Researcher: The target is tumor necrosis factor ligand superfamily member 13: GSKKHSVLHLVPVNITSKADSDVTEVMWQPVLRRGRGLEAQGDIVRVWDTGIYLLYSQVLFHDVTFTMGQVVSREGQGRRETLFRCIRSMPSDPDRAYNSCYSAGVFHLHQGDIITVKIPRANAKLSLSPHGTFLGFVKL

The starting minibinder is: MTKKEFLDKLDEELEEFANSAVEIEPGNEELKEDALQMLKQMRNAFAKVLEDDEDDDDEDDDEEDIEFLLEFFKFRAKHMKESFGGDPFQ

Predicted starting complex, target first:
Amino acid sequence: GSKKHSVLHLVPVNITSKADSDVTEVMWQPVLRRGRGLEAQGDIVRVWDTGIYLLYSQVLFHDVTFTMGQVVSREGQGRRETLFRCIRSMPSDPDRAYNSCYSAGVFHLHQGDIITVKIPRANAKLSLSPHGTFLGFVKL
Amino acid sequence: MTKKEFLDKLDEELEEFANSAVEIEPGNEELKEDALQMLKQMRNAFAKVLEDDEDDDDEDDDEEDIEFLLEFFKFRAKHMKESFGGDPFQ
């Protein structure tokens, strides 16, 4: 039978900024995938199966900016909507300016939706370690 | 395994993670707390799905899905513990 609980766990390959953009994005690669209902395509994830999903995102920042974070959005049916965002103050110790930003939620996603993770700063410094920065989906 | 056995195993894994004596690099203390929160959220999402699973699924498919979800949960717990030891920036 069909697999009821599709999974996609993504880790970074690289970071990108689009020309003239104040946004940093992450190029994803799958390290664990079950089912065909989710597909990573560079810096986006396409939803092929309508359903309820647990989404989770973490970004580990190494940056001197006071406040860092990411916005996870869906785009579909002619509109764009923020699913959740995460904001962190950076540590007061300038020699070790690391902090992680984790957020998660449960959302109804529709076939054709595009999911993005954007850091609203150009050229943000973040960890490409798969243990510090990741994006994941579990269809419930 | 049964759905009750599955949830018991998730709770055991969660307790083991929470009580872990894994060395934490200075500055990474928030990573463990964030990881624990993620595992708790995942555990609760799985519990809700099993509570609401009244569909006519094949018994073999249910067992295979449940075993996969357990292995996925263990995968996430193991890999998050590994993040406490350092930051392999370029």

Where do they meet?

Modeller: Mostly on the target's strands. Binder helix 2 lies against target L54, Y56, Y102 and L140, helix 3 covers V7, H9, L32 and R34, and the binder's tail reaches H62 and Y98. The structures and binding outcomes here are all predictions, with no measurements behind them.

Researcher: What happens with A45->K and E82->L in the binder?

Modeller: The pair is predicted to bind much more weakly. A45 in helix 2 rests against target L140, and E82 in helix 3 against target H131. Afterwards there is no reliable binding pose, so neither replacement can be singled out.

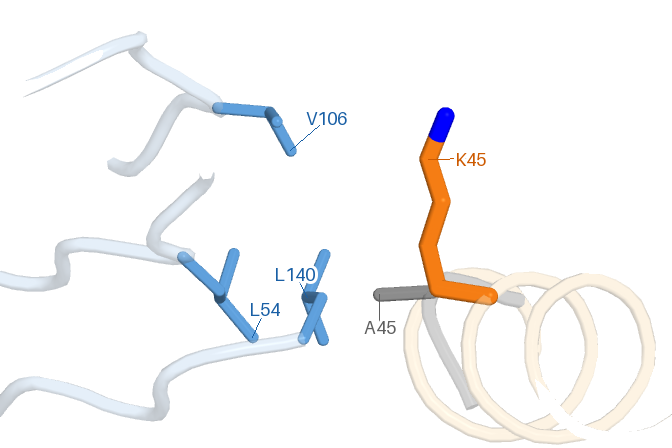
A45->K near target L54, V106 and L140, with the old side chain gray, the new one orange and target residues blue. Throughout, dashed lines are the polar contacts of just the one model drawn; the text follows the consensus of the predictions, so the two can differ.

Researcher: And R76->Y with S83->T, both in helix 3?

Modeller: Together they are predicted to be harmful. R76 packs against and hydrogen-bonds to target H9, whereas tyrosine leans on target Y56. T83 trades packing on target H131 for a hydrogen bond to its backbone. Binder P88 gains a backbone hydrogen bond to target S129, but binder M38 loses target F134. The losses apparently outweigh the gains.

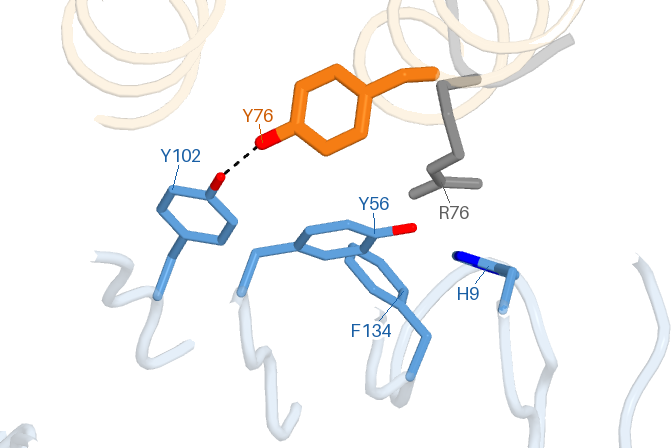
R76->Y with target H9, Y56, Y102 and F134.

Researcher: How about A45->K with D57->V?

Modeller: Much weaker binding is predicted, again without a dependable pose. Binder D57 sits in a loop with no lasting target contact. Suspicion falls on the shared lysine, whose positive charge may suit the surface around target L140 poorly, though it never appears alone.

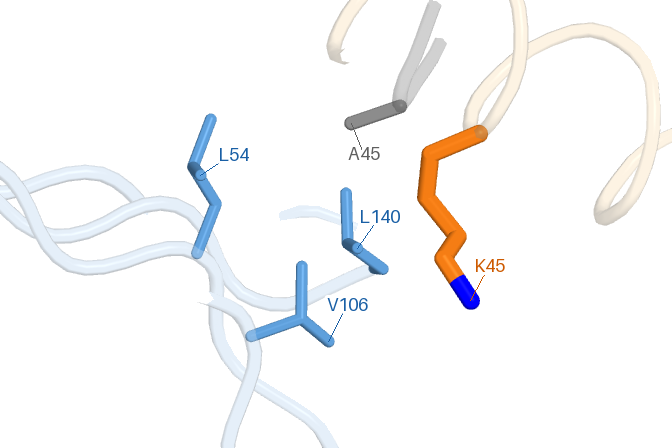
A45->K beside target L54, V106 and L140.

Researcher: What do E82->S and S83->H do?

Modeller: They are predicted to be harmless, with no real gain. Both positions face target H131. The short S82 nearly loses touch with it, while H83 keeps the packing and adds a hydrogen bond to its backbone. These effects may cancel.

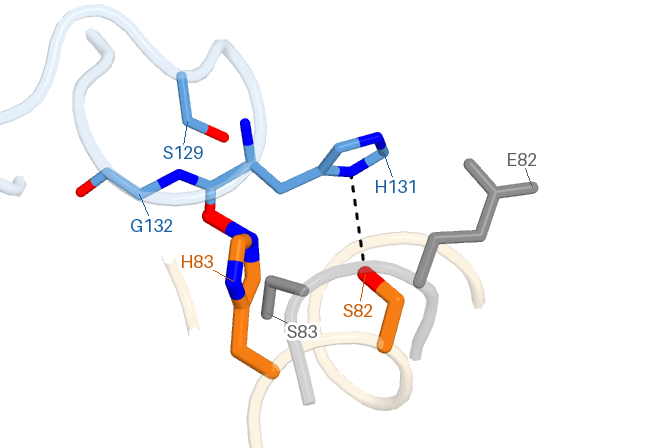
S83->H and E82->S near target S129, H131 and G132.

Researcher: What about A45->G with V49->L in helix 2?

Modeller: This design is predicted to bind far more weakly. Both original side chains touch target L140, and the variant has no trustworthy pose. Glycine can destabilize a helix and leucine needs more room than valine, so either could be responsible.

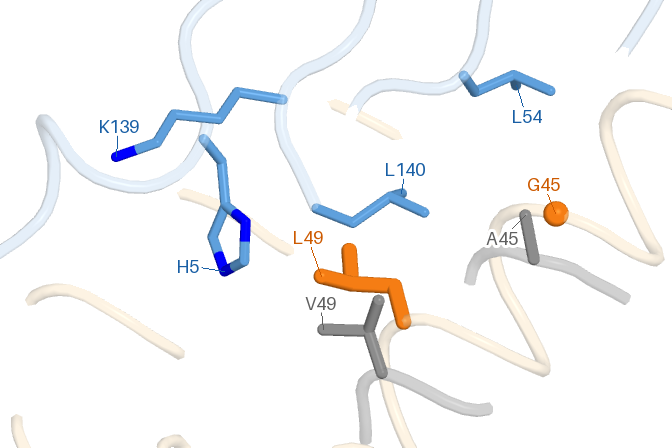
V49->L and A45->G with target H5, L54, K139 and L140.

Researcher: And A45->E with E64->K?

Modeller: Predicted binding stays about the same. E45 keeps target L140 and also reaches V106, so a long side chain can fit here. In helix 3, E64 only grazes target R34, and K64 has no steady partner. Binder M38 loses target Y56 and F134, and binder Q41 loses its hydrogen bond to Y102, perhaps offsetting the added packing.

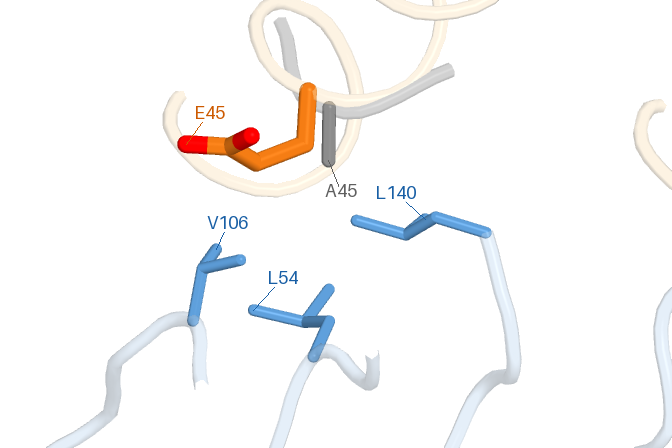
A45->E near target L54, V106 and L140.

Researcher: How do the loop replacements D53->E and D87->Q fare?

Modeller: They are predicted to be neutral. E53 keeps the negative charge and the salt bridge to target K4, while position 87 has no stable contact either way. Binder R76 loses its hydrogen bond to target H9, and binder F89 its packing on H62, at no evident cost.

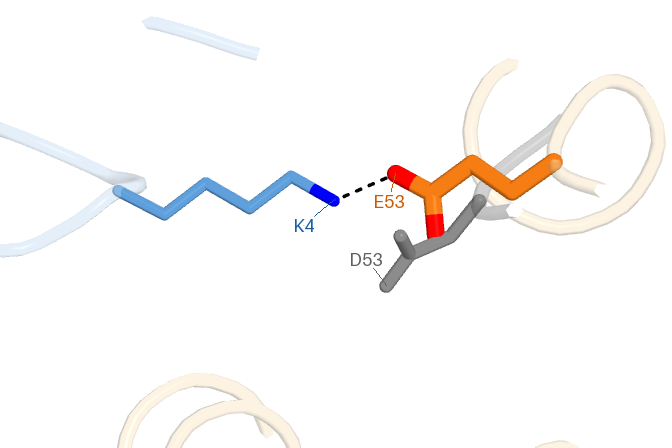
D53->E beside target K4.

Researcher: What comes of S83->G with P88->L?

Modeller: The pair is predicted to bind more tightly and becomes the best design so far. In the binder's tail, P88 only brushes target S129, whereas L88 packs against L60 and S129 and makes a backbone hydrogen bond to S127. G83 gives up most contact with target H131, and binder F68 picks up L32. Leucine's hydrophobic reach is a plausible cause, though glycine may help the tail settle.

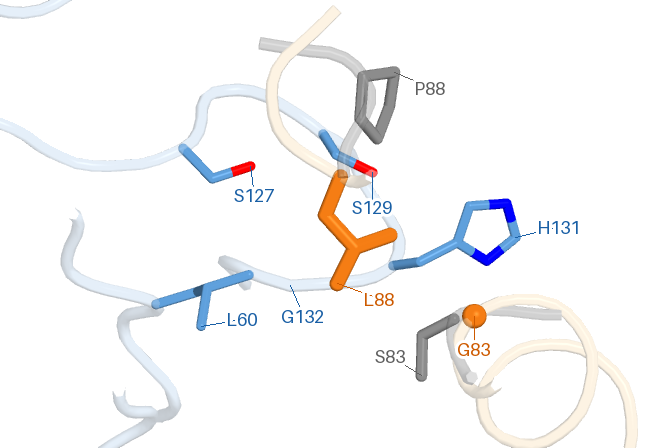
P88->L and S83->G with target L60, S127, S129, H131 and G132.

Researcher: Building on that, what does Q37->K do in helix 2?

Modeller: It is predicted to be helpful and is carried forward. Both glutamine and lysine pack against target Y102, so the contacts do not explain the gain. A positive amine near an aromatic ring can be favorable, but that is conjecture here.

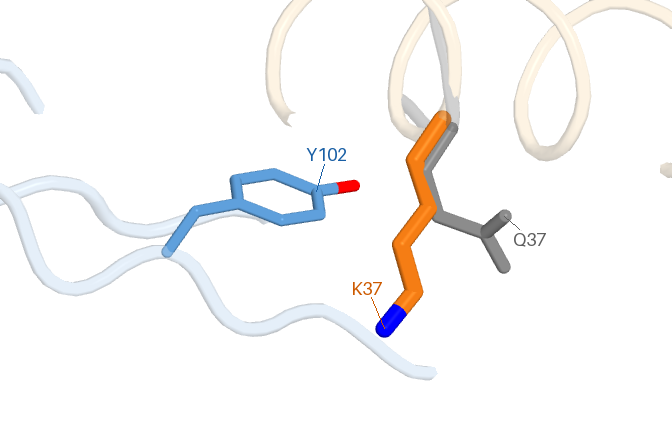
Q37->K beside target Y102.

Researcher: And R76->L?

Modeller: It is predicted to be harmless but no improvement, so arginine stays. In the best design so far, R76 simply packs against target H9. Leucine does too and adds Y56, while binder H79 gains a hydrogen bond to the backbone of target P130 and binder E82 touches H131. Position 76 seems not to need a charge.

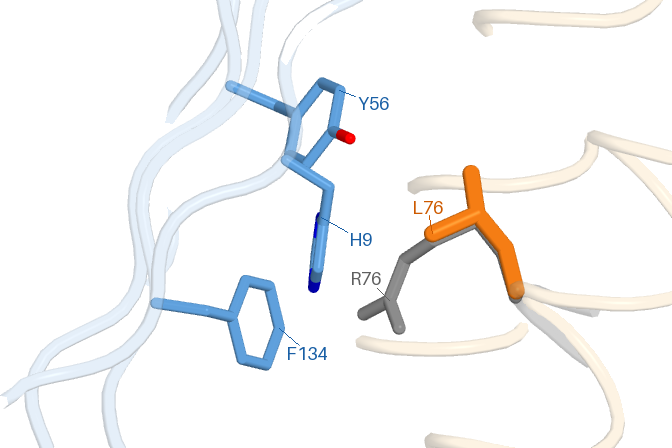
R76->L with target H9, Y56 and F134.

Researcher: What about F46->L with D56->L?

Modeller: They are predicted to be very harmful. F46 in helix 2 covers target V138 and L140, but the smaller leucine scarcely reaches V138. In the following loop, L56 cannot keep aspartate's salt bridge to target K4, and binder D53 loses its bridge to K4 too. Lost packing and lost charge pairing could both matter.

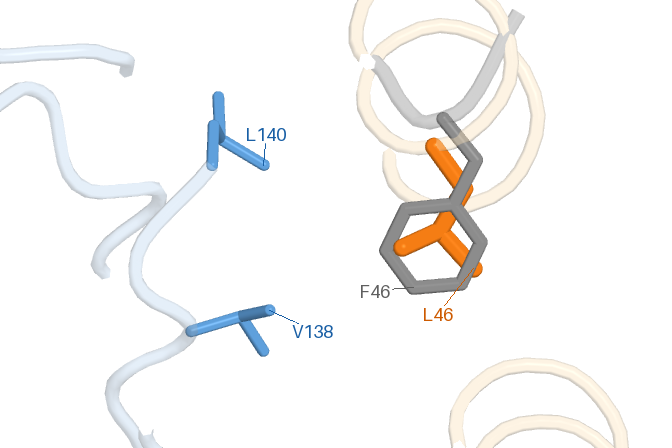
F46->L near target V138 and L140.

Researcher: How does E64->R with L69->F turn out?

Modeller: The design is predicted to bind much more weakly. E64 lightly touches target R34 and L69 packs against target H5, but the variant finds no convincing pose. Since lysine at 64 is tolerated in an earlier pair, crowding by phenylalanine is the likelier suspect.

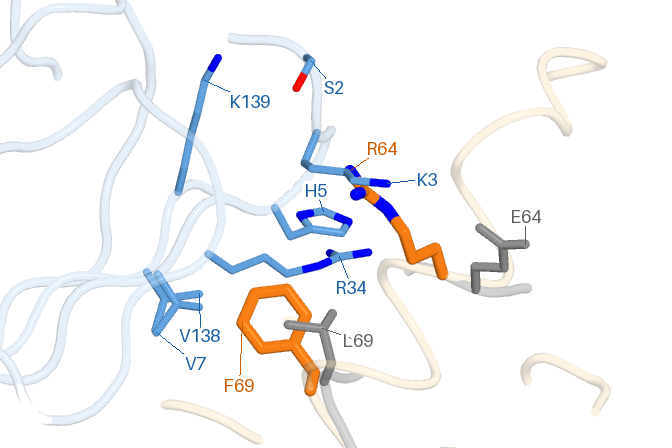
L69->F and E64->R, laid onto the earlier design's pose, near target K3, H5, V7 and R34.

Researcher: And L69->E with R76->K?

Modeller: A large loss of binding is predicted. The original residues rest on target H5 and H9, respectively, and no reliable pose remains. Lysine is a mild substitute for arginine, so putting a charge in place of hydrophobic L69 may be the greater problem.

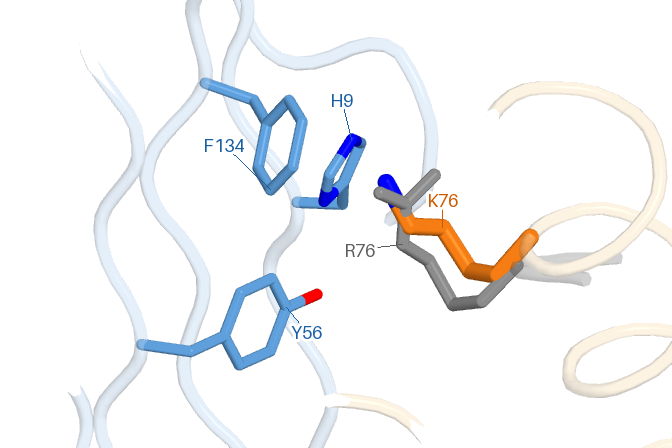
R76->K with target H9, Y56 and F134.

Researcher: What happens with S20->E and R76->P?

Modeller: This pair is predicted to bind far more weakly, with its placement uncertain. Binder S20 lies in a loop without a steady target contact. Proline lacks the backbone hydrogen a helix needs, so it probably distorts helix 3 where it meets target H9.

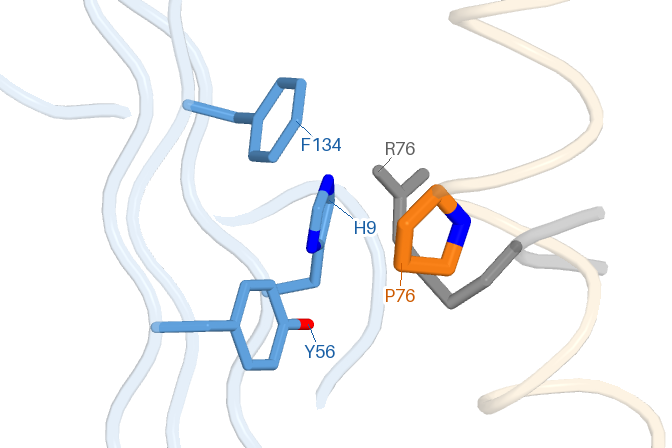
R76->P near target H9, Y56 and F134.

Researcher: What about F68->Y and F75->Y in helix 3?

Modeller: They are predicted to be strongly harmful. F68 lies against target V7, L32 and R34, and F75 against H9 and L32. The variant has no credible pose. Each tyrosine adds a hydroxyl, and at least one may lack room or a hydrogen-bond partner.

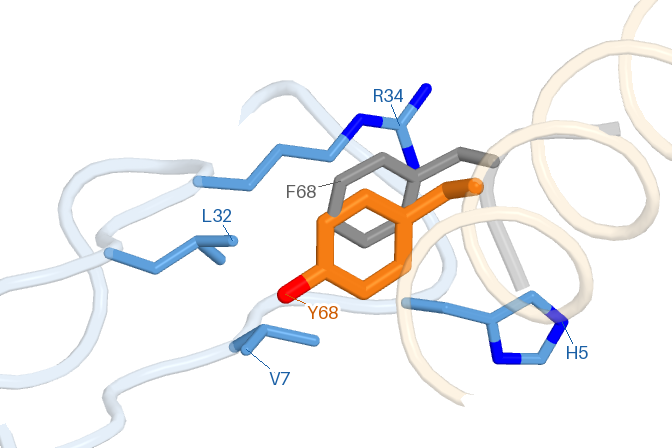
F68->Y, laid onto the earlier design's pose, with target H5, V7, L32 and R34.

Researcher: And E30->Q with G86->L?

Modeller: These are predicted to be helpful, and both are kept. In helix 2, Q30 gives up glutamate's salt bridge to target R88 and only skims R88, N99 and S100. In the tail, G86 has no steady contact, while L86 brushes target H131. Binder G27 gains a backbone hydrogen bond to target Y98, which may contribute, but the contacts do not clearly account for the gain.

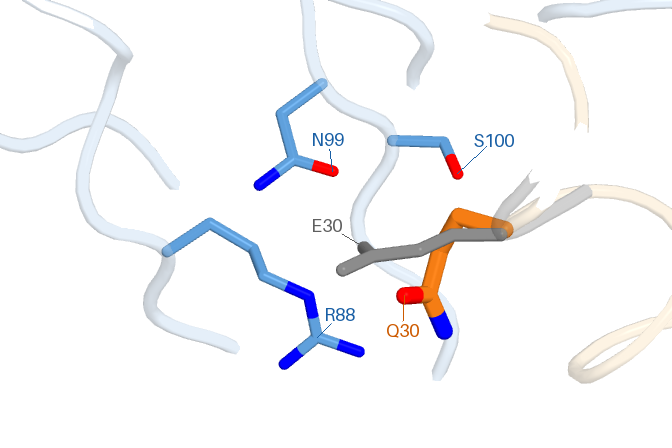
E30->Q near target R88, N99 and S100.

Researcher: Which design comes out best overall?

Modeller: The one carrying E30->Q, Q37->K, S83->G, G86->L and P88->L. It is predicted to bind much more tightly than the start, with a confidently modelled interface.

Its sequence is: MTKKEFLDKLDEELEEFANSAVEIEPGNEQLKEDALKMLKQMRNAFAKVLEDDEDDDDEDDDEEDIEFLLEFFKFRAKHMKEGFGLDLFQ

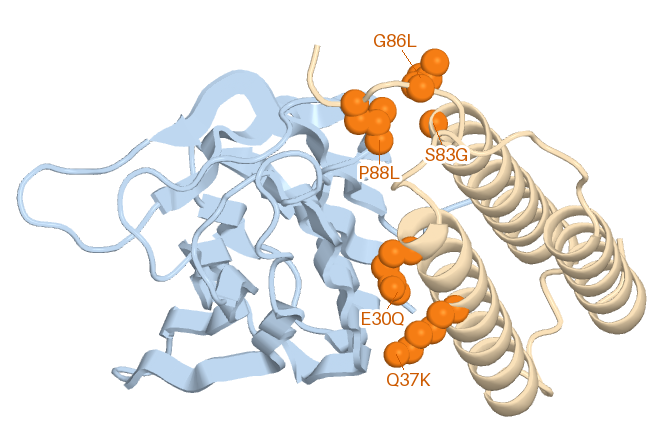
The final complex, with the target pale blue, the binder pale orange and side chains that differ from the start as orange spheres.

Researcher: So what does this target want from a binder?

Modeller: The predictions favor a hydrophobic face across two helices. In binder helix 2, M38 and M42 cover target Y56 and L54, and A45, F46 and V49 gather around L140. In helix 3, F68, F72 and F75 cover target V7, H9, L32 and V138, with L69 against H5.

Around that core, they favor binder K37 and Q41 at target Y102, and acidic E64 and D65 facing target K3 and R34. In the tail, hydrophobic L88 and F89 reach target L60 and its neighbors. Position 76 accepts arginine or leucine.

The things to avoid come from paired replacements, so each is tentative: lysine or glycine at 45, leucine at 46 or 49, aromatic or charged residues at 69, tyrosine at 68, 75 or 76, proline within helix 3, and removing the acidic side chain that pairs position 56 with target K4.